Design review of a minibinder against Membrane-associated initiation of head vertex

The target is Membrane-associated initiation of head vertex, or possibly one domain of it.

Target sequence: MKITTEQALIDKGREILESHLEDIQRTPGYLGWRIQEAVDFLPRKNKEIEVRSLFLLVKVDGDAIYKDVASHIEQIEEKAYKEFADLVVEHNIEGKVNIFILMDFEES

Starting binder: RRRRRRRASYFVIAIALTLAMLLRRRRAGRPTRRDVWLIRYYAKALPRIIRAARRALRREDRR

In silico complex, binder last:
């Protein structure tokens, strides 16, 4: 794959995350998912380093066994991370574009 | 004094505030097993996110 820009890797990271949604939907207590992009600017001497991350957030029932939820999510994240990590190493952008899968912390 | 804030994302801040709120609930009373578990979960998630961001800094320093 010839991905030469951060946006192309963001798009690919989203595809990778979405390719795991069937397994995400098997999370104990599963209620839904969302993908949130986050951009951070890390200070350096006279400039800022941009870091972009995609978070696949998994909403679960309040009665779910959180140990089982976390275990399931972590296994899926590990697979997705391995798929994505090879791409970021190949394109020499480690740390500048990241993906994560987490339990959703917002309740509403 | 003036400080540049993270402009586009409060996600790390939201996780940190969630953790702080859970820790405050723990101090106010006896935490449930669920509260303890959530504290542990987000306490592990936050450093992982920060470590990923720090890799970008180390990479830039090698340039």
């Amino acid at each position: 794959m010839k991905i030469t820009t951060e946006q192309a890797l963001i798009d690919k990271g989203r595809e990778i995350l979405e390719s795991h949604l069937e397994d995400i939907q098997r999370t104990p207590g599963y209620l839904g998912w969302r993908i949130q992009e986050a951009v951070d600017f890390l200070p350096r001497k006279n400039k800022e380093i941009e870091v972009r991350s995609l978070f696949l957030l998994v909403k679960v029932d309040g009665d779910a066994i959180y140990k089982d939820v976390a275990s399931h999510i972590e296994q899926i994240e590990e697979k997705a991370y391995k798929e994505f990590a090879d791409l970021v190493v190949e394109h020499n952008i480690e740390g500048k574009v990241n993906i994560f899968i987490l339990m959703d912390f917002e309740e509403s | 004094r003036r400080r540049r804030r993270r402009r586009a994302s409060y996600f790390v801040i939201a996780i940190a505030l969630t953790l702080a709120m859970l820790l405050r609930r723990r101090r106010a009373g006896r935490p449930t097993r669920r509260d303890v578990w959530l504290i542990r979960y987000y306490a592990k998630a936050l450093p992982r996110i920060i470590r990923a961001a720090r890799r970008a800094l180390r990479r830039e320093d090698r340039r």

Every structure and every effect on binding described here comes from computation, not from experiment.

The first mutant changes the binder's Phe11→Tyr and Tyr41→Lys, and predicted binding is much weaker than for the starting design, which remains the incumbent. Phe11 lies against target Gln36, Phe55, Leu57 and Phe105, while Tyr41 rests on target Ala70, Leu102 and Met103 and hydrogen-bonds to the Met103 backbone. The mutant cannot be placed reliably, but added polarity at these largely nonpolar sites is a plausible cost.

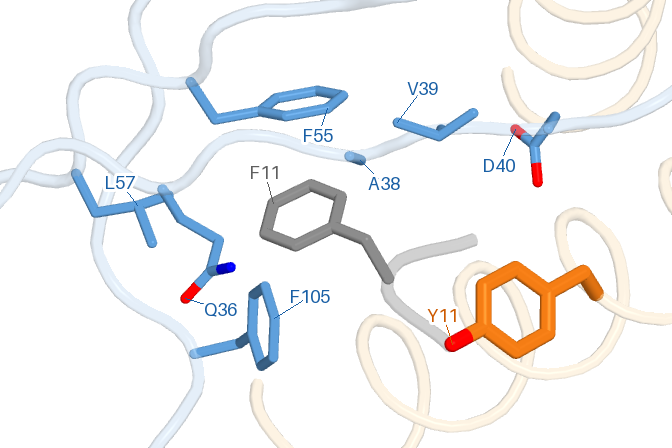
Phe11→Tyr overlaid on the earlier pose near target Gln36, Phe55, Leu57 and Phe105, with the old side chain gray, the new one orange and target residues blue. Here and below, any dashes link polar atoms that lie close in one sampled model; the text counts only contacts that most of the models share.

Tyr41→Phe with Arg48→Ile is predicted to diminish binding sharply. Phenylalanine lacks the hydroxyl that presumably bonds to the target Met103 backbone, and isoleucine cannot replace Arg48's salt bridge to target Glu77. No dependable pose emerges, and either loss could be responsible.

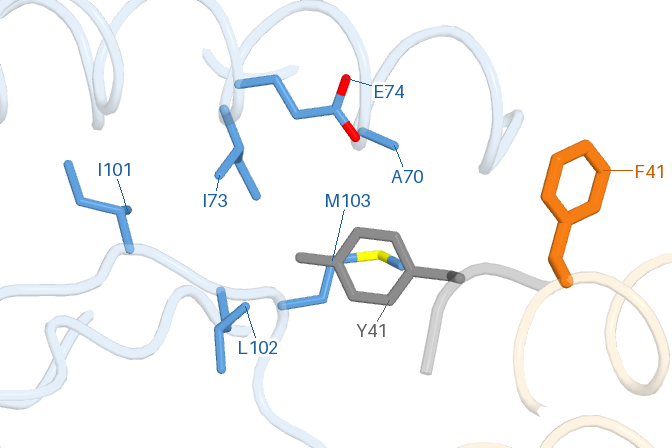
Tyr41→Phe overlaid on the earlier pose near target Ala70, Leu102 and Met103.

With Ile49→Gln and Arg59→Ala, the modelled interaction gets weaker and the binder's position becomes uncertain. Binder Ile49 sits against target Phe55 and Phe100, an aromatic surface likely to suit a hydrocarbon better than an amide. Alanine also gives up the side chain with which Arg59 reaches target Asn92, Ile93 and Glu94.

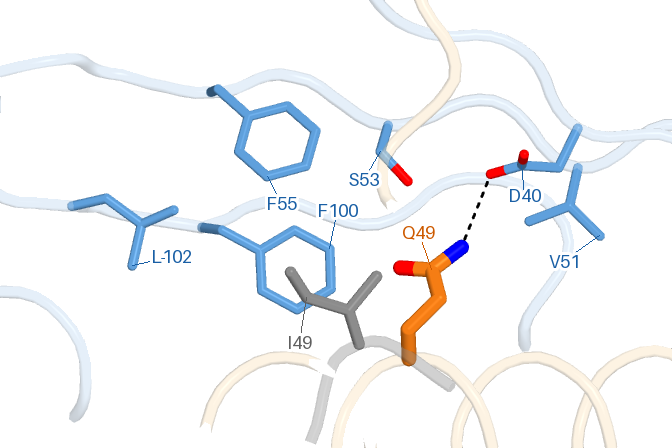
Ile49→Gln beside target Phe55, Phe100 and Leu102.

Ala14→Gly together with Leu38→Ser is predicted to be very harmful. In the incumbent, Ala14 touches target Phe105 and Leu38 touches target Tyr66. The new contacts are unresolved, but both changes remove nonpolar surface, and glycine may also loosen the binder's first helix.

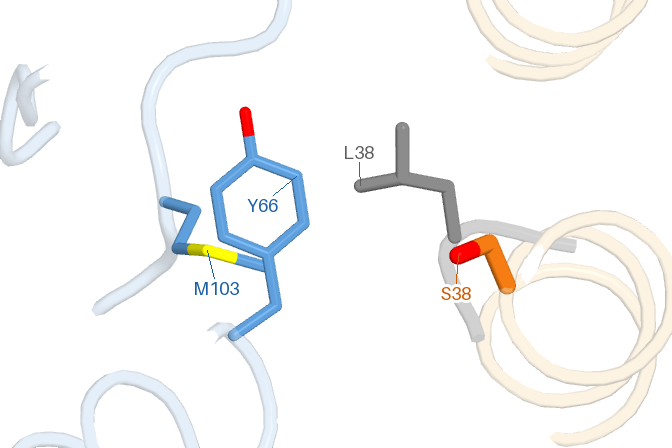
Leu38→Ser overlaid on the earlier pose near target Tyr66 and Met103.

Predicted binding is far weaker for Ser9→Asn with Tyr42→Phe, which yields no trustworthy pose. Ser9 bonds to target Val39 through its backbone, something asparagine could in principle retain. Tyr42 leans on target Phe105 and hydrogen-bonds to the target Met103 backbone, so its missing hydroxyl is the more obvious suspect.

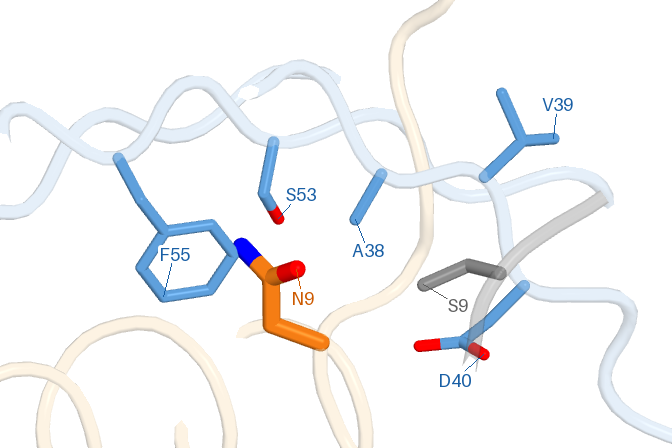
Ser9→Asn overlaid on the earlier pose near target Ala38, Val39 and Asp40.

Combining Phe11→Asp and Glu60→Gln is predicted to diminish binding greatly, again without a settled pose. Aspartate replaces the ring next to target Phe55, Leu57 and Phe105 with a small charged group, probably a poor fit. Neutralizing Glu60, which touches target Ile49, looks milder, though the effects cannot be separated.

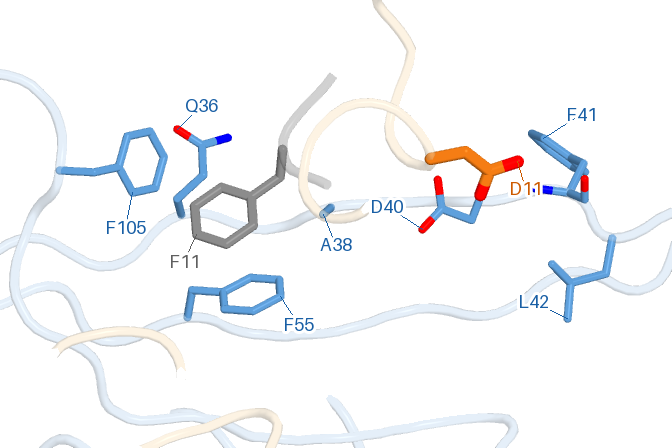
Phe11→Asp overlaid on the earlier pose near target Gln36, Phe55 and Phe105.

Arg6→Val with Ala14→Glu is predicted to boost binding, and this mutant becomes the incumbent. Arg6, in the binder's N-terminal loop, has no lasting contact, whereas Val6 nestles against target Gln36 and Ala38 and forms backbone hydrogen bonds with target Glu37 and Val39. Valine favors an extended chain, which may help the loop pair with this target strand. Neighboring Arg5 gains a salt bridge to target Glu37 and touches Val39, although it also approaches the like-charged target Arg52. Glu14 gives up alanine's contact with target Phe105, so any benefit from it is unexplained.

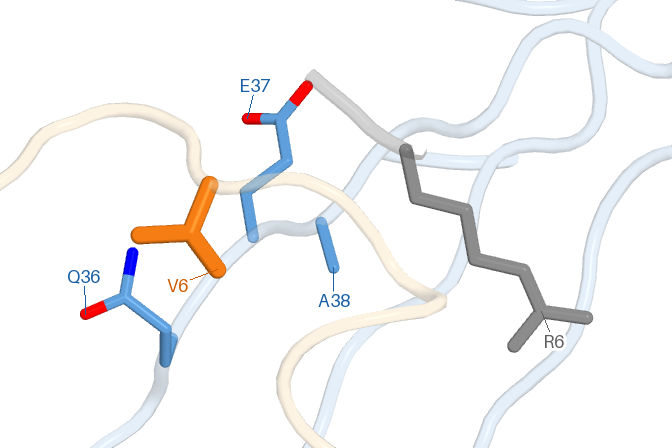
Arg6→Val beside target Gln36, Glu37 and Ala38, with the old binder overlaid on the new pose.

The modelled interaction gets stronger with Ala8→Leu and Trp37→Asp, and both changes are carried forward. Leu8, in the first helix, keeps alanine's backbone bond to target Val39 and adds contact with target Ala38, Asp40 and Phe55, apparently covering surface that a methyl group cannot reach. Asp37, in the second helix, stays against target Tyr66 and Lys67, as tryptophan does, and gains a hydrogen bond to the Lys67 backbone. Either change could account for the gain.

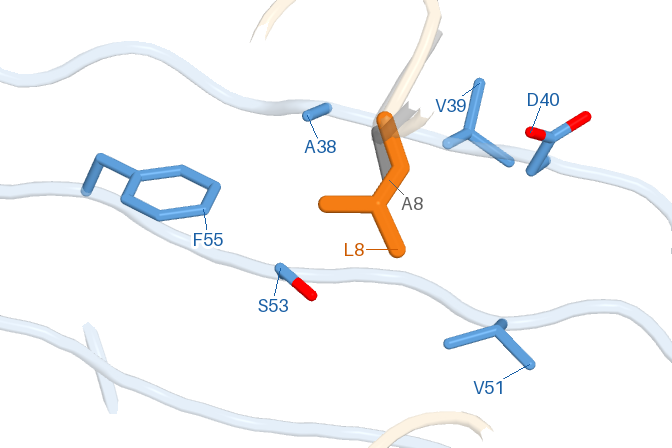
Ala8→Leu beside target Ala38, Val39, Asp40 and Phe55.

For Ile15→Thr with Tyr42→Phe, predicted binding is much weaker than the incumbent's. Ile15 contacts target Phe105, but the smaller, more polar threonine only grazes target Leu102. Phe42 lies against target Phe105 and loses the bond to the Met103 backbone, suggesting that ring contact cannot make up for these losses.

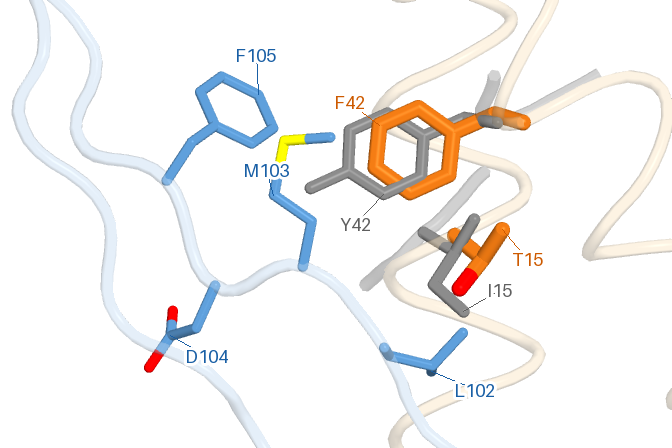
Tyr42→Phe and Ile15→Thr beside target Leu102, Met103 and Phe105.

Ala56→Val paired with Arg59→Ala is predicted to be helpful, making this mutant the incumbent. Val56 keeps alanine's contacts with target Gly95 and Lys96 and extends to target Ile49 and Val51, a natural match for a branched hydrocarbon. Ala59 trades arginine's contacts with target Asn92 and Ile93 for one with Glu94. Arg59 thus appears dispensable here, which casts more suspicion on Ile49→Gln in the earlier pairing.

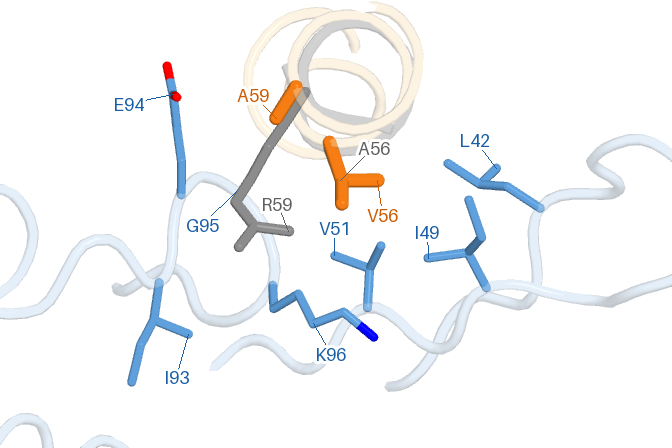
Ala56→Val and Arg59→Ala beside target Ile49, Val51, Glu94, Gly95 and Lys96.

Arg4→Ser with Tyr42→Phe is predicted to diminish binding. Arg4 only brushes target Gln36 and Glu37, and Ser4 makes a backbone hydrogen bond to Gln36. Phe42, however, loses the bond to target Met103 and most of its contact with target Phe105, which seems the likelier cause.

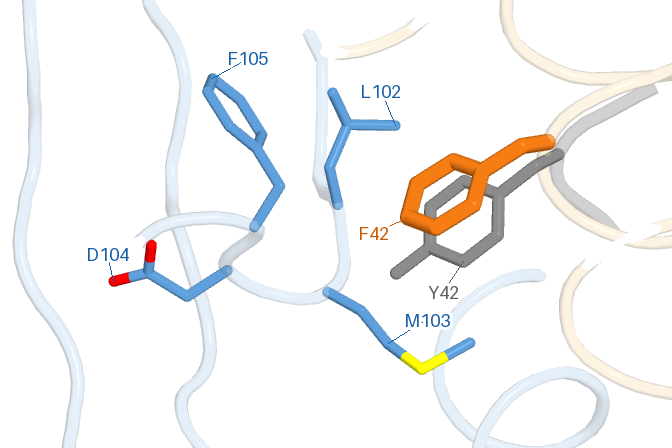
Tyr42→Phe beside target Met103, Asp104 and Phe105.

The modelled interaction gets weaker with Ser9→Asn and Thr18→Arg. Ser9 has no stable contact in this incumbent, and asparagine scarcely reaches target Asp40. Arg18 retains threonine's contact with target Phe105 and adds a bond to its backbone. The cost may lie elsewhere, since binder Arg5, Ile15 and Arg25 lose their respective contacts with target Val39, Leu102 and Glu107.

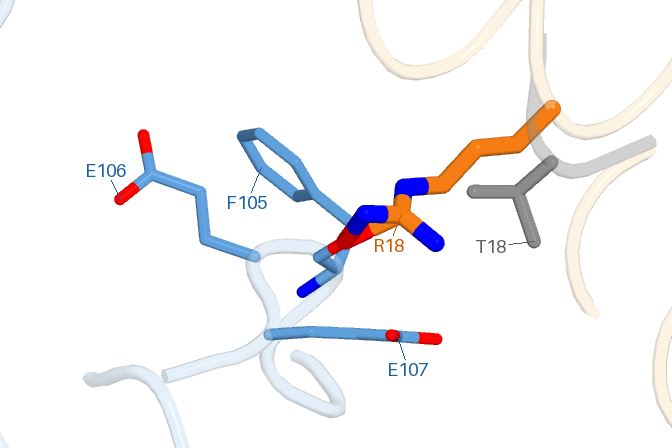
Thr18→Arg beside target Phe105, Glu106 and Glu107.

Putting Tyr42→Phe and Ile49→Gln together is predicted to be severely harmful. The mutant has no reliable pose, perhaps because it removes both the hydroxyl serving target Met103 and the nonpolar side chain facing target Phe55 and Phe100.

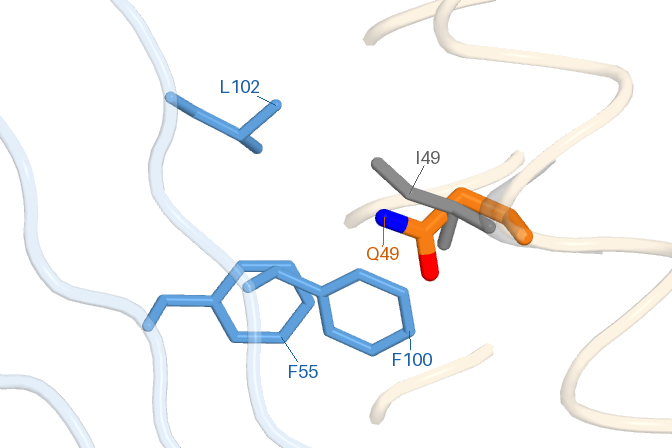
Ile49→Gln beside target Phe55, Phe100 and Leu102.

Thr18→Arg with Ile49→Gln leaves predicted binding far weaker. Arg18 stays on target Phe105 and forms a salt bridge with target Asp104, and Gln49 still meets target Phe55 and Phe100. Yet the binder shifts, and Arg5 loses its hold on target Glu37 and Val39. Touching the same rings is apparently not enough when the side chain is polar, although Arg18 may share the blame.

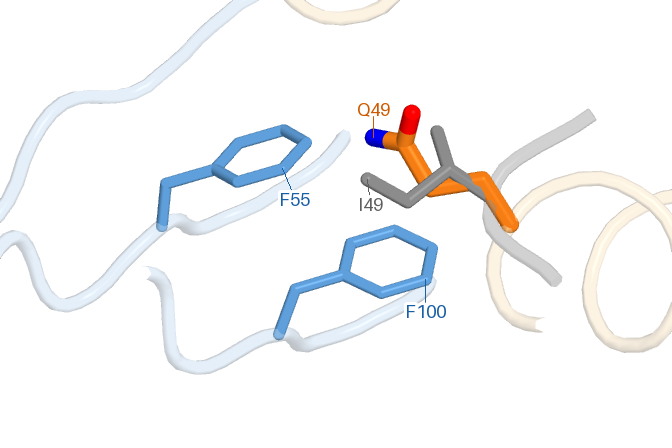
Ile49→Gln beside target Phe55 and Phe100.

Arg5→Gly alongside Ile49→Gln is predicted to diminish binding steeply, and the pose is left undetermined. Glycine forfeits Arg5's salt bridges to target Glu37 and Glu50 and its contact with Val39, while glutamine again presents an amide where isoleucine meets the target's aromatic rings.

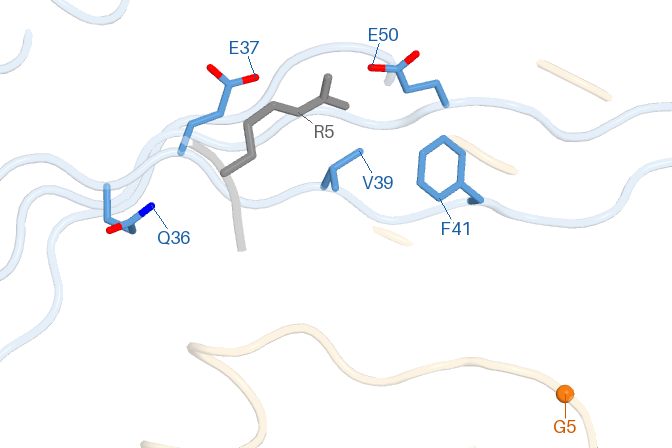
Arg5→Gly overlaid on the earlier pose near target Glu37, Val39 and Glu50.

With Arg5→Gly and Val6→Ala, the modelled interaction gets much weaker. Gly5 makes no lasting contact, and Ala6 loses the backbone bonds to target Glu37 and Val39, merely skimming target Phe41. The binder shifts, and Leu8 loses its own bond to target Val39. These side chains probably help hold the loop against the target strand.

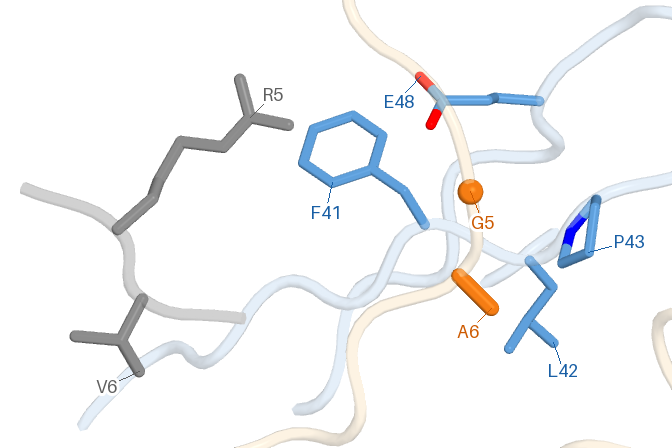
Val6→Ala and Arg5→Gly near target Phe41, Leu42, Pro43 and Glu48, with the old binder overlaid on the new pose.

The best design carries Arg6→Val, Ala8→Leu, Ala14→Glu, Trp37→Asp, Ala56→Val and Arg59→Ala. Its predicted binding is far stronger than the starting design's, and its interface is modelled with confidence.

Final binder: RRRRRVRLSYFVIEIALTLAMLLRRRRAGRPTRRDVDLIRYYAKALPRIIRAARRVLRAEDRR

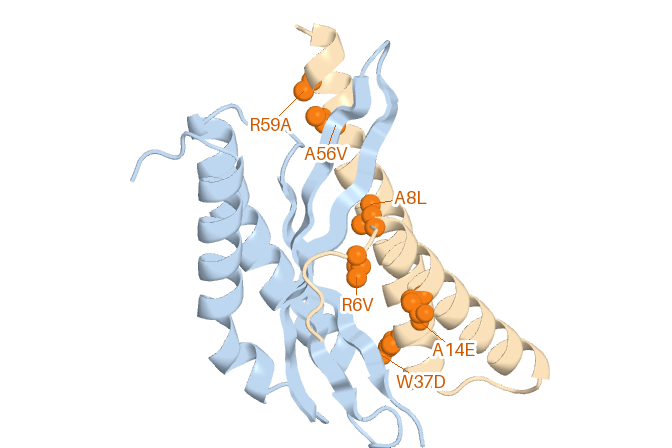
The final complex, with the target pale blue, the binder pale orange and the side chains that differ from the start shown as orange spheres.

Because all changes come in pairs, preferences at single positions are inferences. The predictions favor a binder that pairs its backbone with target Glu37 and Val39, using a branched residue at binder position 6, leucine at 8, and arginine at 5 to meet target Glu37 and Glu50. They favor nonpolar side chains over the target's hydrophobic face: Phe11 against Phe55 and Leu57, Ile15 against Leu102, Leu38 against Met103 and Phe105, Ile49 against Phe55 and Phe100, and Val56 against target Ile49 and Val51. Binder positions 41 and 42 appear to need tyrosine, which supplies both a ring and a hydrogen bond to the target Met103 backbone, while Arg48 complements target Glu77.

The models argue against removing those hydroxyls, making binder positions 11, 15, 38 or 49 more polar, shrinking residues 5 and 6, or placing arginine at 18. Binder positions 14, 37 and 59 appear more accommodating, accepting glutamate, aspartate and alanine respectively.